# Side-chain edits in a minibinder for a bacterial DUF3109 family protein

The target is a DUF3109 family protein from bacteria.

Target sequence: MNNRLIEIDNVIINKEIIETKFTCDLNKCKGACCTMESKYGAPLLEEEIEIIGKNLEIIKEFLPPEHIEAIDREGFWFQEHGEFMTRSLNDRACVFVVHENDIALCGIERAYKAGKIDFVKPVSCHLFPIRISNFGGPVLRYEKYEECLPALTKGKETSTTIIEFCREALARVFGSDWLAKFKKVTE

Starting binder sequence: NNVSPEEMARLLKAIDVLLDKLEETMDKLEKDGKVSPKESKRLDDVLEKAMWSKIDFKNGKLSKKKFLQKMKDLAKFVKKWKKRAAQ

Here is the predicted structure of the unmutated complex.
Amino acid sequence: MNNRLIEIDNVIINKEIIETKFTCDLNKCKGACCTMESKYGAPLLEEEIEIIGKNLEIIKEFLPPEHIEAIDREGFWFQEHGEFMTRSLNDRACVFVVHENDIALCGIERAYKAGKIDFVKPVSCHLFPIRISNFGGPVLRYEKYEECLPALTKGKETSTTIIEFCREALARVFGSDWLAKFKKVTE
Amino acid sequence: NNVSPEEMARLLKAIDVLLDKLEETMDKLEKDGKVSPKESKRLDDVLEKAMWSKIDFKNGKLSKKKFLQKMKDLAKFVKKWKKRAAQ
């Protein structure tokens, strides 16, 4: 039973998240997760649309003009099949992408780090490479991208698992007490 | 739900047996190289969905009738893939 899946307080976790070493290497991947070819950006929670909307004018200060123009014309989000997503530009870049030294970064996170807003980034982006599937409740899975192969190498060097790499995002979503239980289960 | 503690325990053990058989089948298929990445993902999805059915039933969020149907479907699925693992 426990060889592939672990259950902690009604959250199912794929064992790859516990076992795989992973640390983002932005100098090598150039922020590829924000610029993957897709007509859709990142998944959004409904409440995140309101939060981003309240801070939108401040976030725009951190975006290139083309992205600001796209947001002004079409908005920053859309809904398809009951799911909310950020818009993308040219079927590749999330509408909130900004480049610094040829590295794709999140303009929302830039505004947060500048102390201008209290919202770091959408939870889906914060959890990456963890994806949450919903089969009656949450299932945490490792999303494999070829563009993130450098992160596997760097993760081995840092001895950091995906769980450890994503600990802030996991604590944000599930709480610190939930996260602490991993030590008890993995021993 | 009108399920006695004794009946709940029996039904949870029954789905645990099915889940264990599915995992053993998946392990054999992967060891023998008899499953594609797409098929492996399908098997993972079924395992995860069945695990949630167990949790929902345990927590009273899934009726006995619906749970028994899901167990029946799972048993058929495991039987099919166990045959493939043996070939």

All structures and binding effects described here are computed predictions rather than experimental measurements.

## Design 1: Glu30 to Ala and Ile55 to Arg

With Glu30 to Ala in helix 1 and Ile55 to Arg in helix 2, the binder is predicted to bind more weakly than the starting design. Originally, Glu30 forms a salt bridge with target Arg4, and Ile55 rests against target Glu7 and Ile12. The variant cannot be placed reliably on the target, and either edit could be responsible. The starting design remains the template, the sequence on which edits are made.

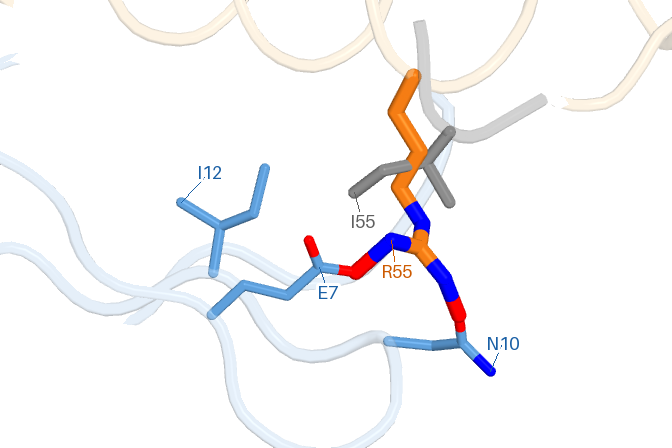
Ile55 to Arg is shown with the old side chain in gray, the new one in orange, and target Glu7, Asn10 and Ile12 in blue. Throughout, dashed lines are the polar contacts of just the one model drawn; the discussion ignores those that don't recur across predictions.

## Design 2: Asp45 to Phe and Trp52 to Met

Asp45 to Phe and Trp52 to Met, both in helix 2, increase predicted affinity. Phe45 gives up the aspartate's salt bridge with target Arg141 but sets an aromatic ring against target Phe135. Met52 keeps the tryptophan's contacts with target Ile12 and loop residues Phe135 to Gly137, while losing its hydrogen bonds to the loop backbone.

Elsewhere, binder Met51 gains contact with target Leu5, binder Ile55 reaches target Asn10, and binder Lys41 no longer lies near the like charge of target Arg141. Better nonpolar packing may outweigh the lost polar bonds, though neither edit can be credited alone. Both enter the template.

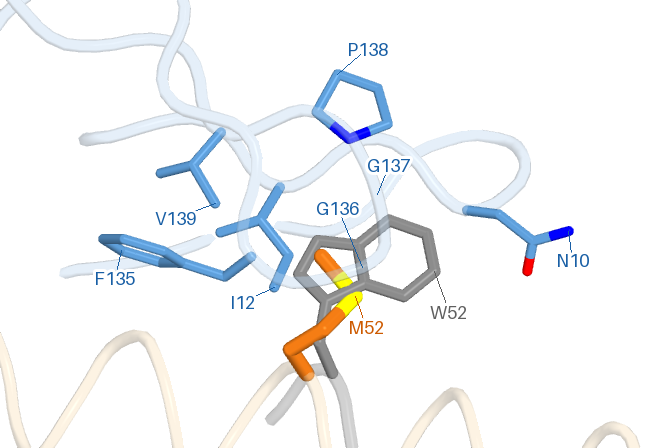
Trp52 to Met is shown beside target Asn10, Ile12 and the segment from Phe135 to Val139.

## Design 3: Met26 to Ala

Met26 to Ala, in helix 1, is predicted to weaken binding. Methionine lies against target Arg4, which the short alanine hardly reaches. Binder Leu47 also loses contact with target Leu5, and binder Lys49 with target Phe135, suggesting that the methionine helps seat both helices. The template keeps Met26.

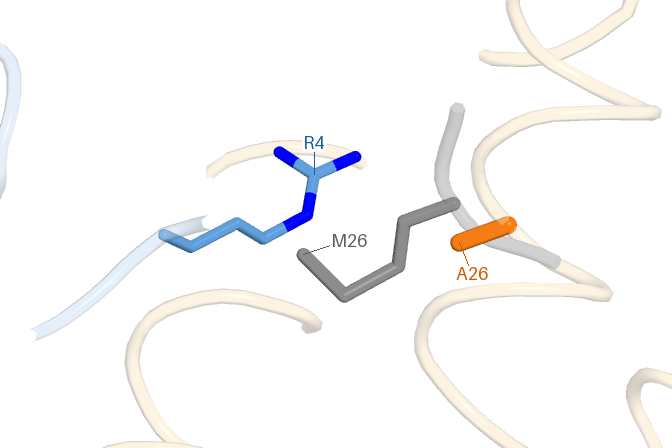
Met26 to Ala is shown next to target Arg4.

## Design 4: Glu30 to Arg and Ile55 to Gln

Predicted affinity decreases sharply when Glu30 to Arg is combined with Ile55 to Gln. No dependable model of the complex emerges, so any explanation rests on the old contacts. Arg30 puts a positive charge where glutamate pairs with target Arg4, and Gln55 brings a polar amide to a site beside target Ile12. Both are plausible costs, and neither edit is kept.

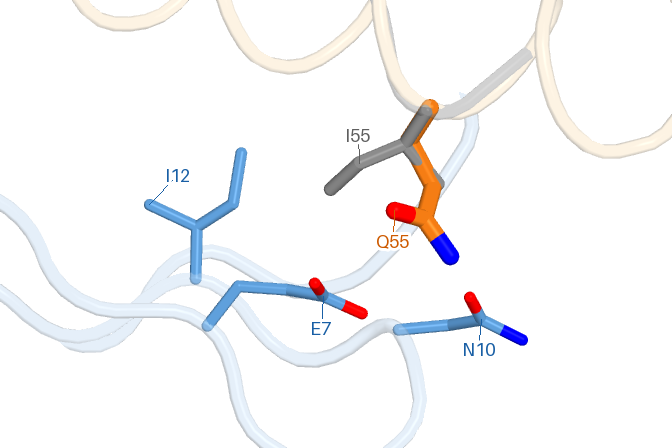
Ile55 to Gln is shown near target Glu7, Asn10 and Ile12, with the variant superimposed on the template's pose.

## Design 5: Leu47 to Phe

The predicted effect of Leu47 to Phe, in helix 2, is negative. The ring retains leucine's contacts with target Arg4 and Leu5 and also reaches target Asn2, but binder Lys49 separates from target Phe135. The added bulk may shift the helix, which would explain why touching more of the target does not help. Leu47 stays.

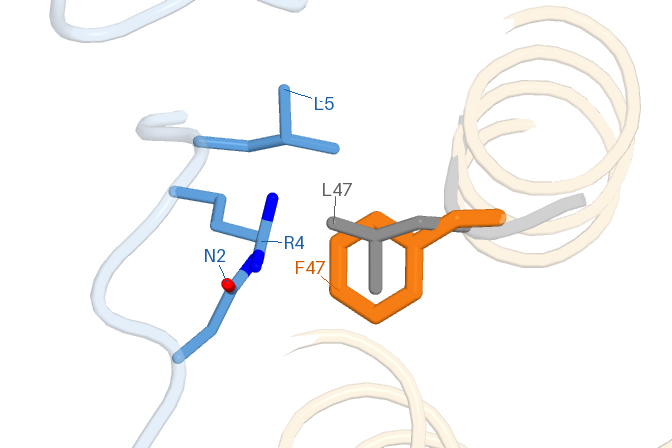
Leu47 to Phe is shown among target Asn2, Arg4 and Leu5.

## Design 6: Lys58 to Arg

With Lys58 to Arg in helix 2, the design is predicted to bind more tightly. Lysine has no persistent partner on the target, whereas arginine forms a salt bridge with target Glu7 and a hydrogen bond to target Asn10. Because the charge is the same, the gain probably comes from the reach and hydrogen-bonding geometry of the broad guanidinium group. Arg58 joins the template.

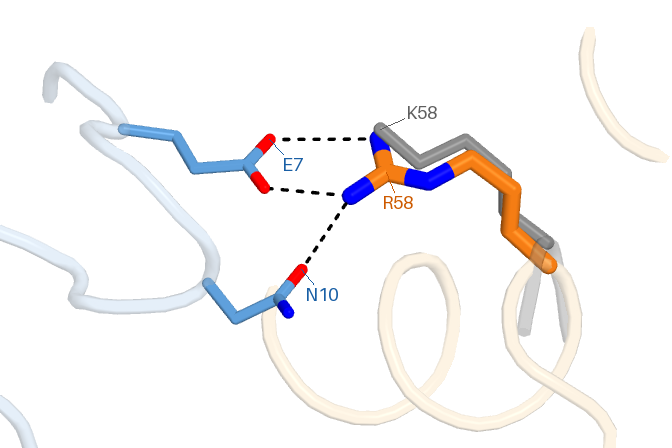
Lys58 to Arg is shown with target Glu7 and Asn10.

## Design 7: Glu23 to Arg and Glu48 to Asp

Glu23 to Arg in helix 1, together with Glu48 to Asp in helix 2, greatly reduces predicted binding. In the template, Glu23 hydrogen-bonds to the backbone of target Asn3 and Arg4. Glu48 lies along target Leu5, Phe135 and Val139 and forms a salt bridge with target Arg141.

Arginine cannot replace a carboxylate as a hydrogen-bond acceptor, and aspartate may be too short to provide both packing and charge pairing. The variant's placement is uncertain, however, and the two effects cannot be separated. Both glutamates stay.

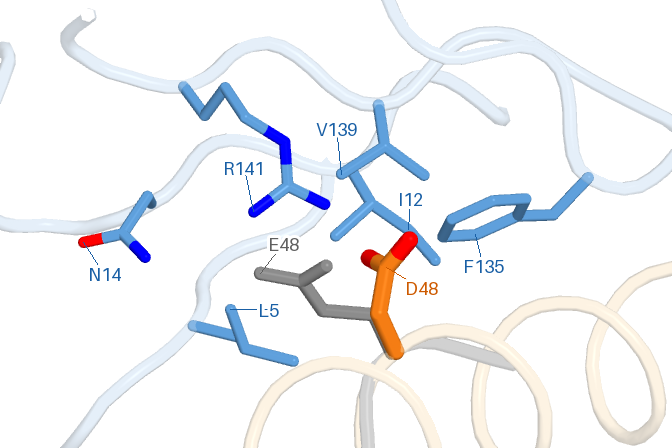
Glu48 to Asp is overlaid on the template's pose, near target residues including Leu5, Phe135, Val139 and Arg141.

## Design 8: Met52 to Phe and Ile55 to Met

The design carrying Met52 to Phe and Ile55 to Met is predicted to bind much more weakly. The original residues sit about a turn apart on helix 2, and both touch target Ile12. Their replacements are also hydrophobic, which suggests that shape matters here, but there is no trustworthy bound structure to locate the problem. The template is unchanged.

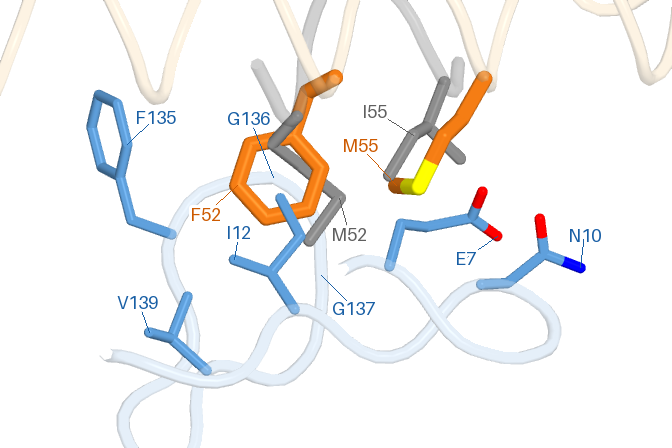
Met52 to Phe and Ile55 to Met are shown with target residues including Glu7, Asn10, Ile12 and Phe135.

## Design 9: Ile55 to Lys

Ile55 to Lys alone causes a large decrease in predicted affinity. Lysine still touches target Glu7 and Asn10, but it loses target Ile12 and makes no salt bridge with the glutamate. Binder Glu48 also loses its salt bridge with target Arg141, binder Met52 its contact with target Gly136, and binder Arg58 its hydrogen bond to target Asn10.

A new salt bridge between binder Lys41 and target Glu143 does not compensate. The branched, nonpolar isoleucine appears to hold the surrounding interface in register, and it is retained.

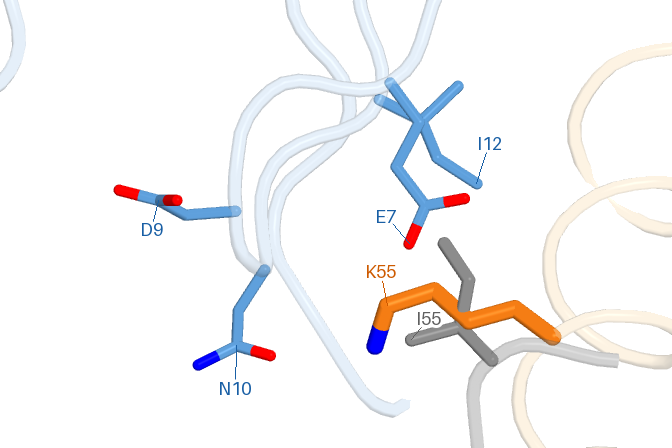
Ile55 to Lys is shown beside target Glu7, Asp9, Asn10 and Ile12.

## Design 10: Asp56 to Asn

Asp56 to Asn, in helix 2, is predicted to strengthen binding greatly. Aspartate only grazes target Phe135 and Gly136, while asparagine hydrogen-bonds to the Gly136 backbone. The side chains are similar in size, but the neutral amide can donate a hydrogen bond and costs less to remove from water, which probably explains the gain.

The improvement comes even though binder Asp44 loses a salt bridge with target Arg4 and binder Met52 loses contact with target Phe135. Asn56 is carried forward.

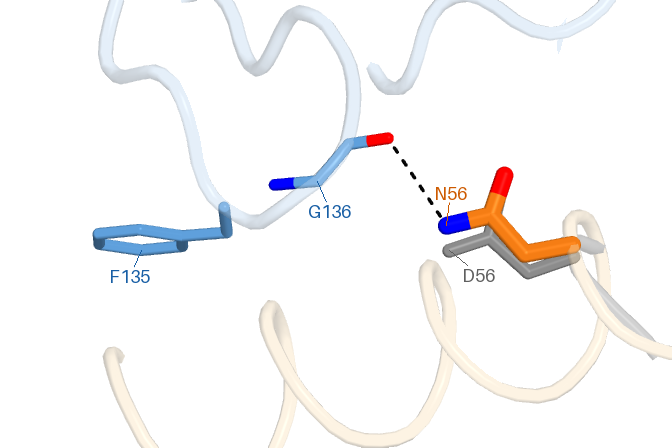
Asp56 to Asn is shown next to target Phe135 and Gly136.

## Design 11: Lys38 to Glu

Predicted binding is essentially unchanged by Lys38 to Glu in helix 2. Neither side chain engages the target consistently, so the reversed charge probably has little to act on. The template keeps Lys38.

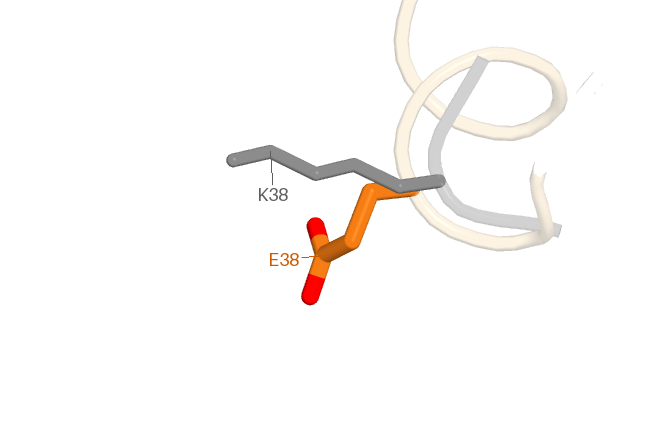
Lys38 to Glu is shown, with no target residue close enough to draw.

## Design 12: Phe77 to Val

Phe77 to Val, in helix 3, leaves predicted affinity about the same. Neither residue makes lasting contact with the target. The salt bridge between binder Asp44 and target Arg4 returns without evident benefit, and the edit is not adopted.

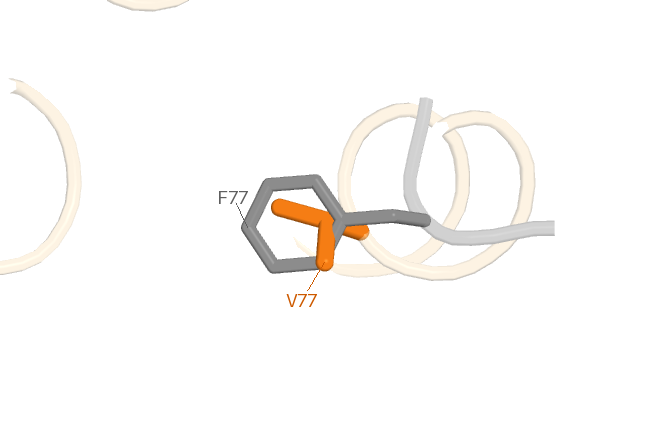
Phe77 to Val is shown, with no target residue near enough to appear.

## Design 13: Asp20 to Glu

The predicted effect of Asp20 to Glu, in helix 1, is roughly neutral. Aspartate touches target Met1, and the longer glutamate does not maintain that contact. This interaction at the tip of the target chain seems to contribute little. Asp20 stays.

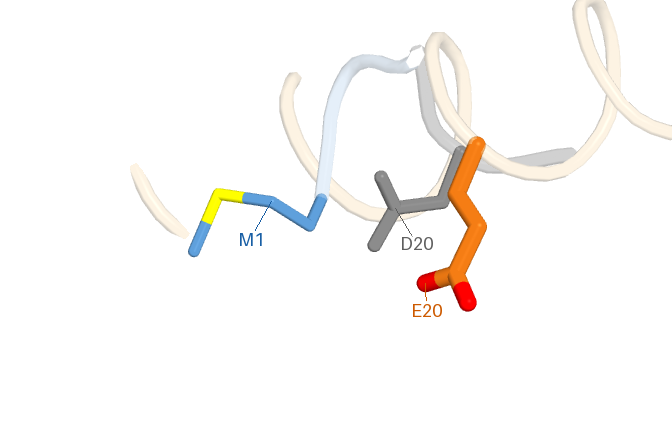
Asp20 to Glu is shown beside target Met1.

## Design 14: Met8 to Lys and Asp20 to Glu

Pairing Met8 to Lys with Asp20 to Glu makes no clear difference to predicted binding. Binder position 8, in helix 1, has no regular target partner before or after, and Glu20 again releases target Met1. Neither edit is kept.

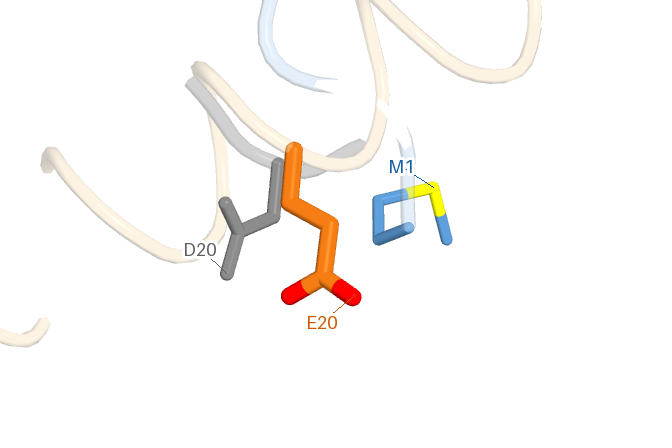
The Asp20 to Glu edit of this pair is shown with target Met1.

## Design 15: Met52 to Ile

Predicted affinity decreases with Met52 to Ile. Both side chains touch target Ile12, Gly136 and Gly137, and isoleucine exchanges target Pro138 for Phe135 and Val139. These contacts do not by themselves explain the loss, although flexible, unbranched methionine may follow the loop more easily. Met52 is retained.

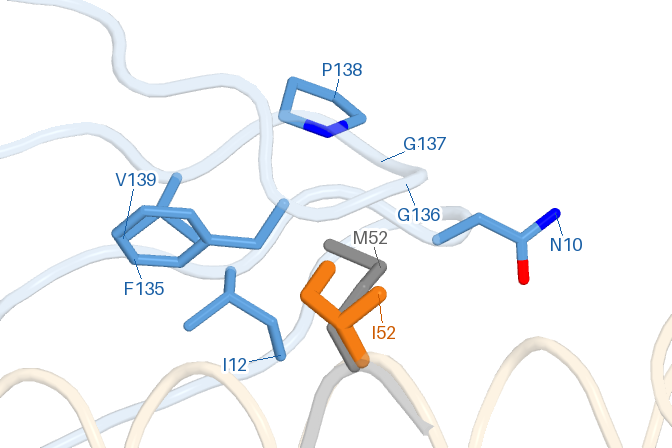
Met52 to Ile is shown with target Asn10, Ile12 and the segment from Phe135 to Val139.

## What the predictions favor

Design 10 is the best overall and is predicted to bind much more tightly than the starting design. It carries Asp45 to Phe, Trp52 to Met, Asp56 to Asn and Lys58 to Arg.

Final binder sequence: NNVSPEEMARLLKAIDVLLDKLEETMDKLEKDGKVSPKESKRLDFVLEKAMMSKINFRNGKLSKKKFLQKMKDLAKFVKKWKKRAAQ

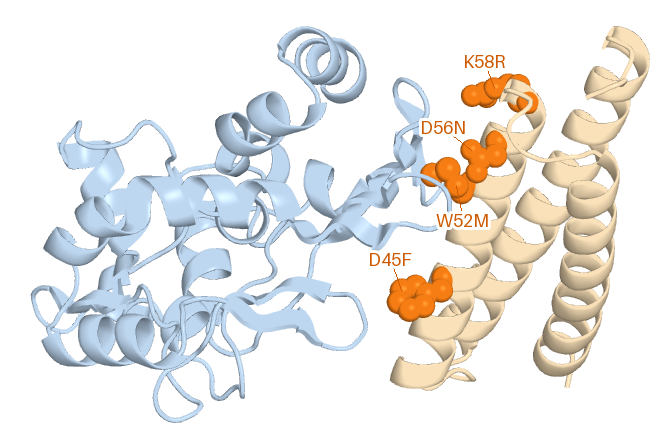
The final complex is shown with the target in pale blue, the binder in pale orange and the side chains that differ from the start as orange spheres.

The predictions favor a closely fitted nonpolar face on binder helix 2: Leu47 against target Leu5, and Met51, Met52 and Ile55 around target Ile12. Binder Phe45 meets target Phe135, though its benefit is seen only together with Met52. Polar residues on this helix fare best with specific partners: a neutral amide at 56 for the backbone of target Gly136, and arginine at 58 for target Glu7 and Asn10.

On helix 1, Met26 supplies bulk against target Arg4, while Asp27 and Glu30 complement its charge. The models also support keeping binder Glu23 near target Asn3 and binder Glu48 paired with target Arg141, although none of these acids is tested alone.

The edits tried at binder positions 8, 20, 38 and 77 matter little. The predictions disfavor trimming Met26 to alanine, enlarging Leu47 to phenylalanine, placing isoleucine at 52 and, especially, exchanging the nonpolar Ile55 for a charged lysine.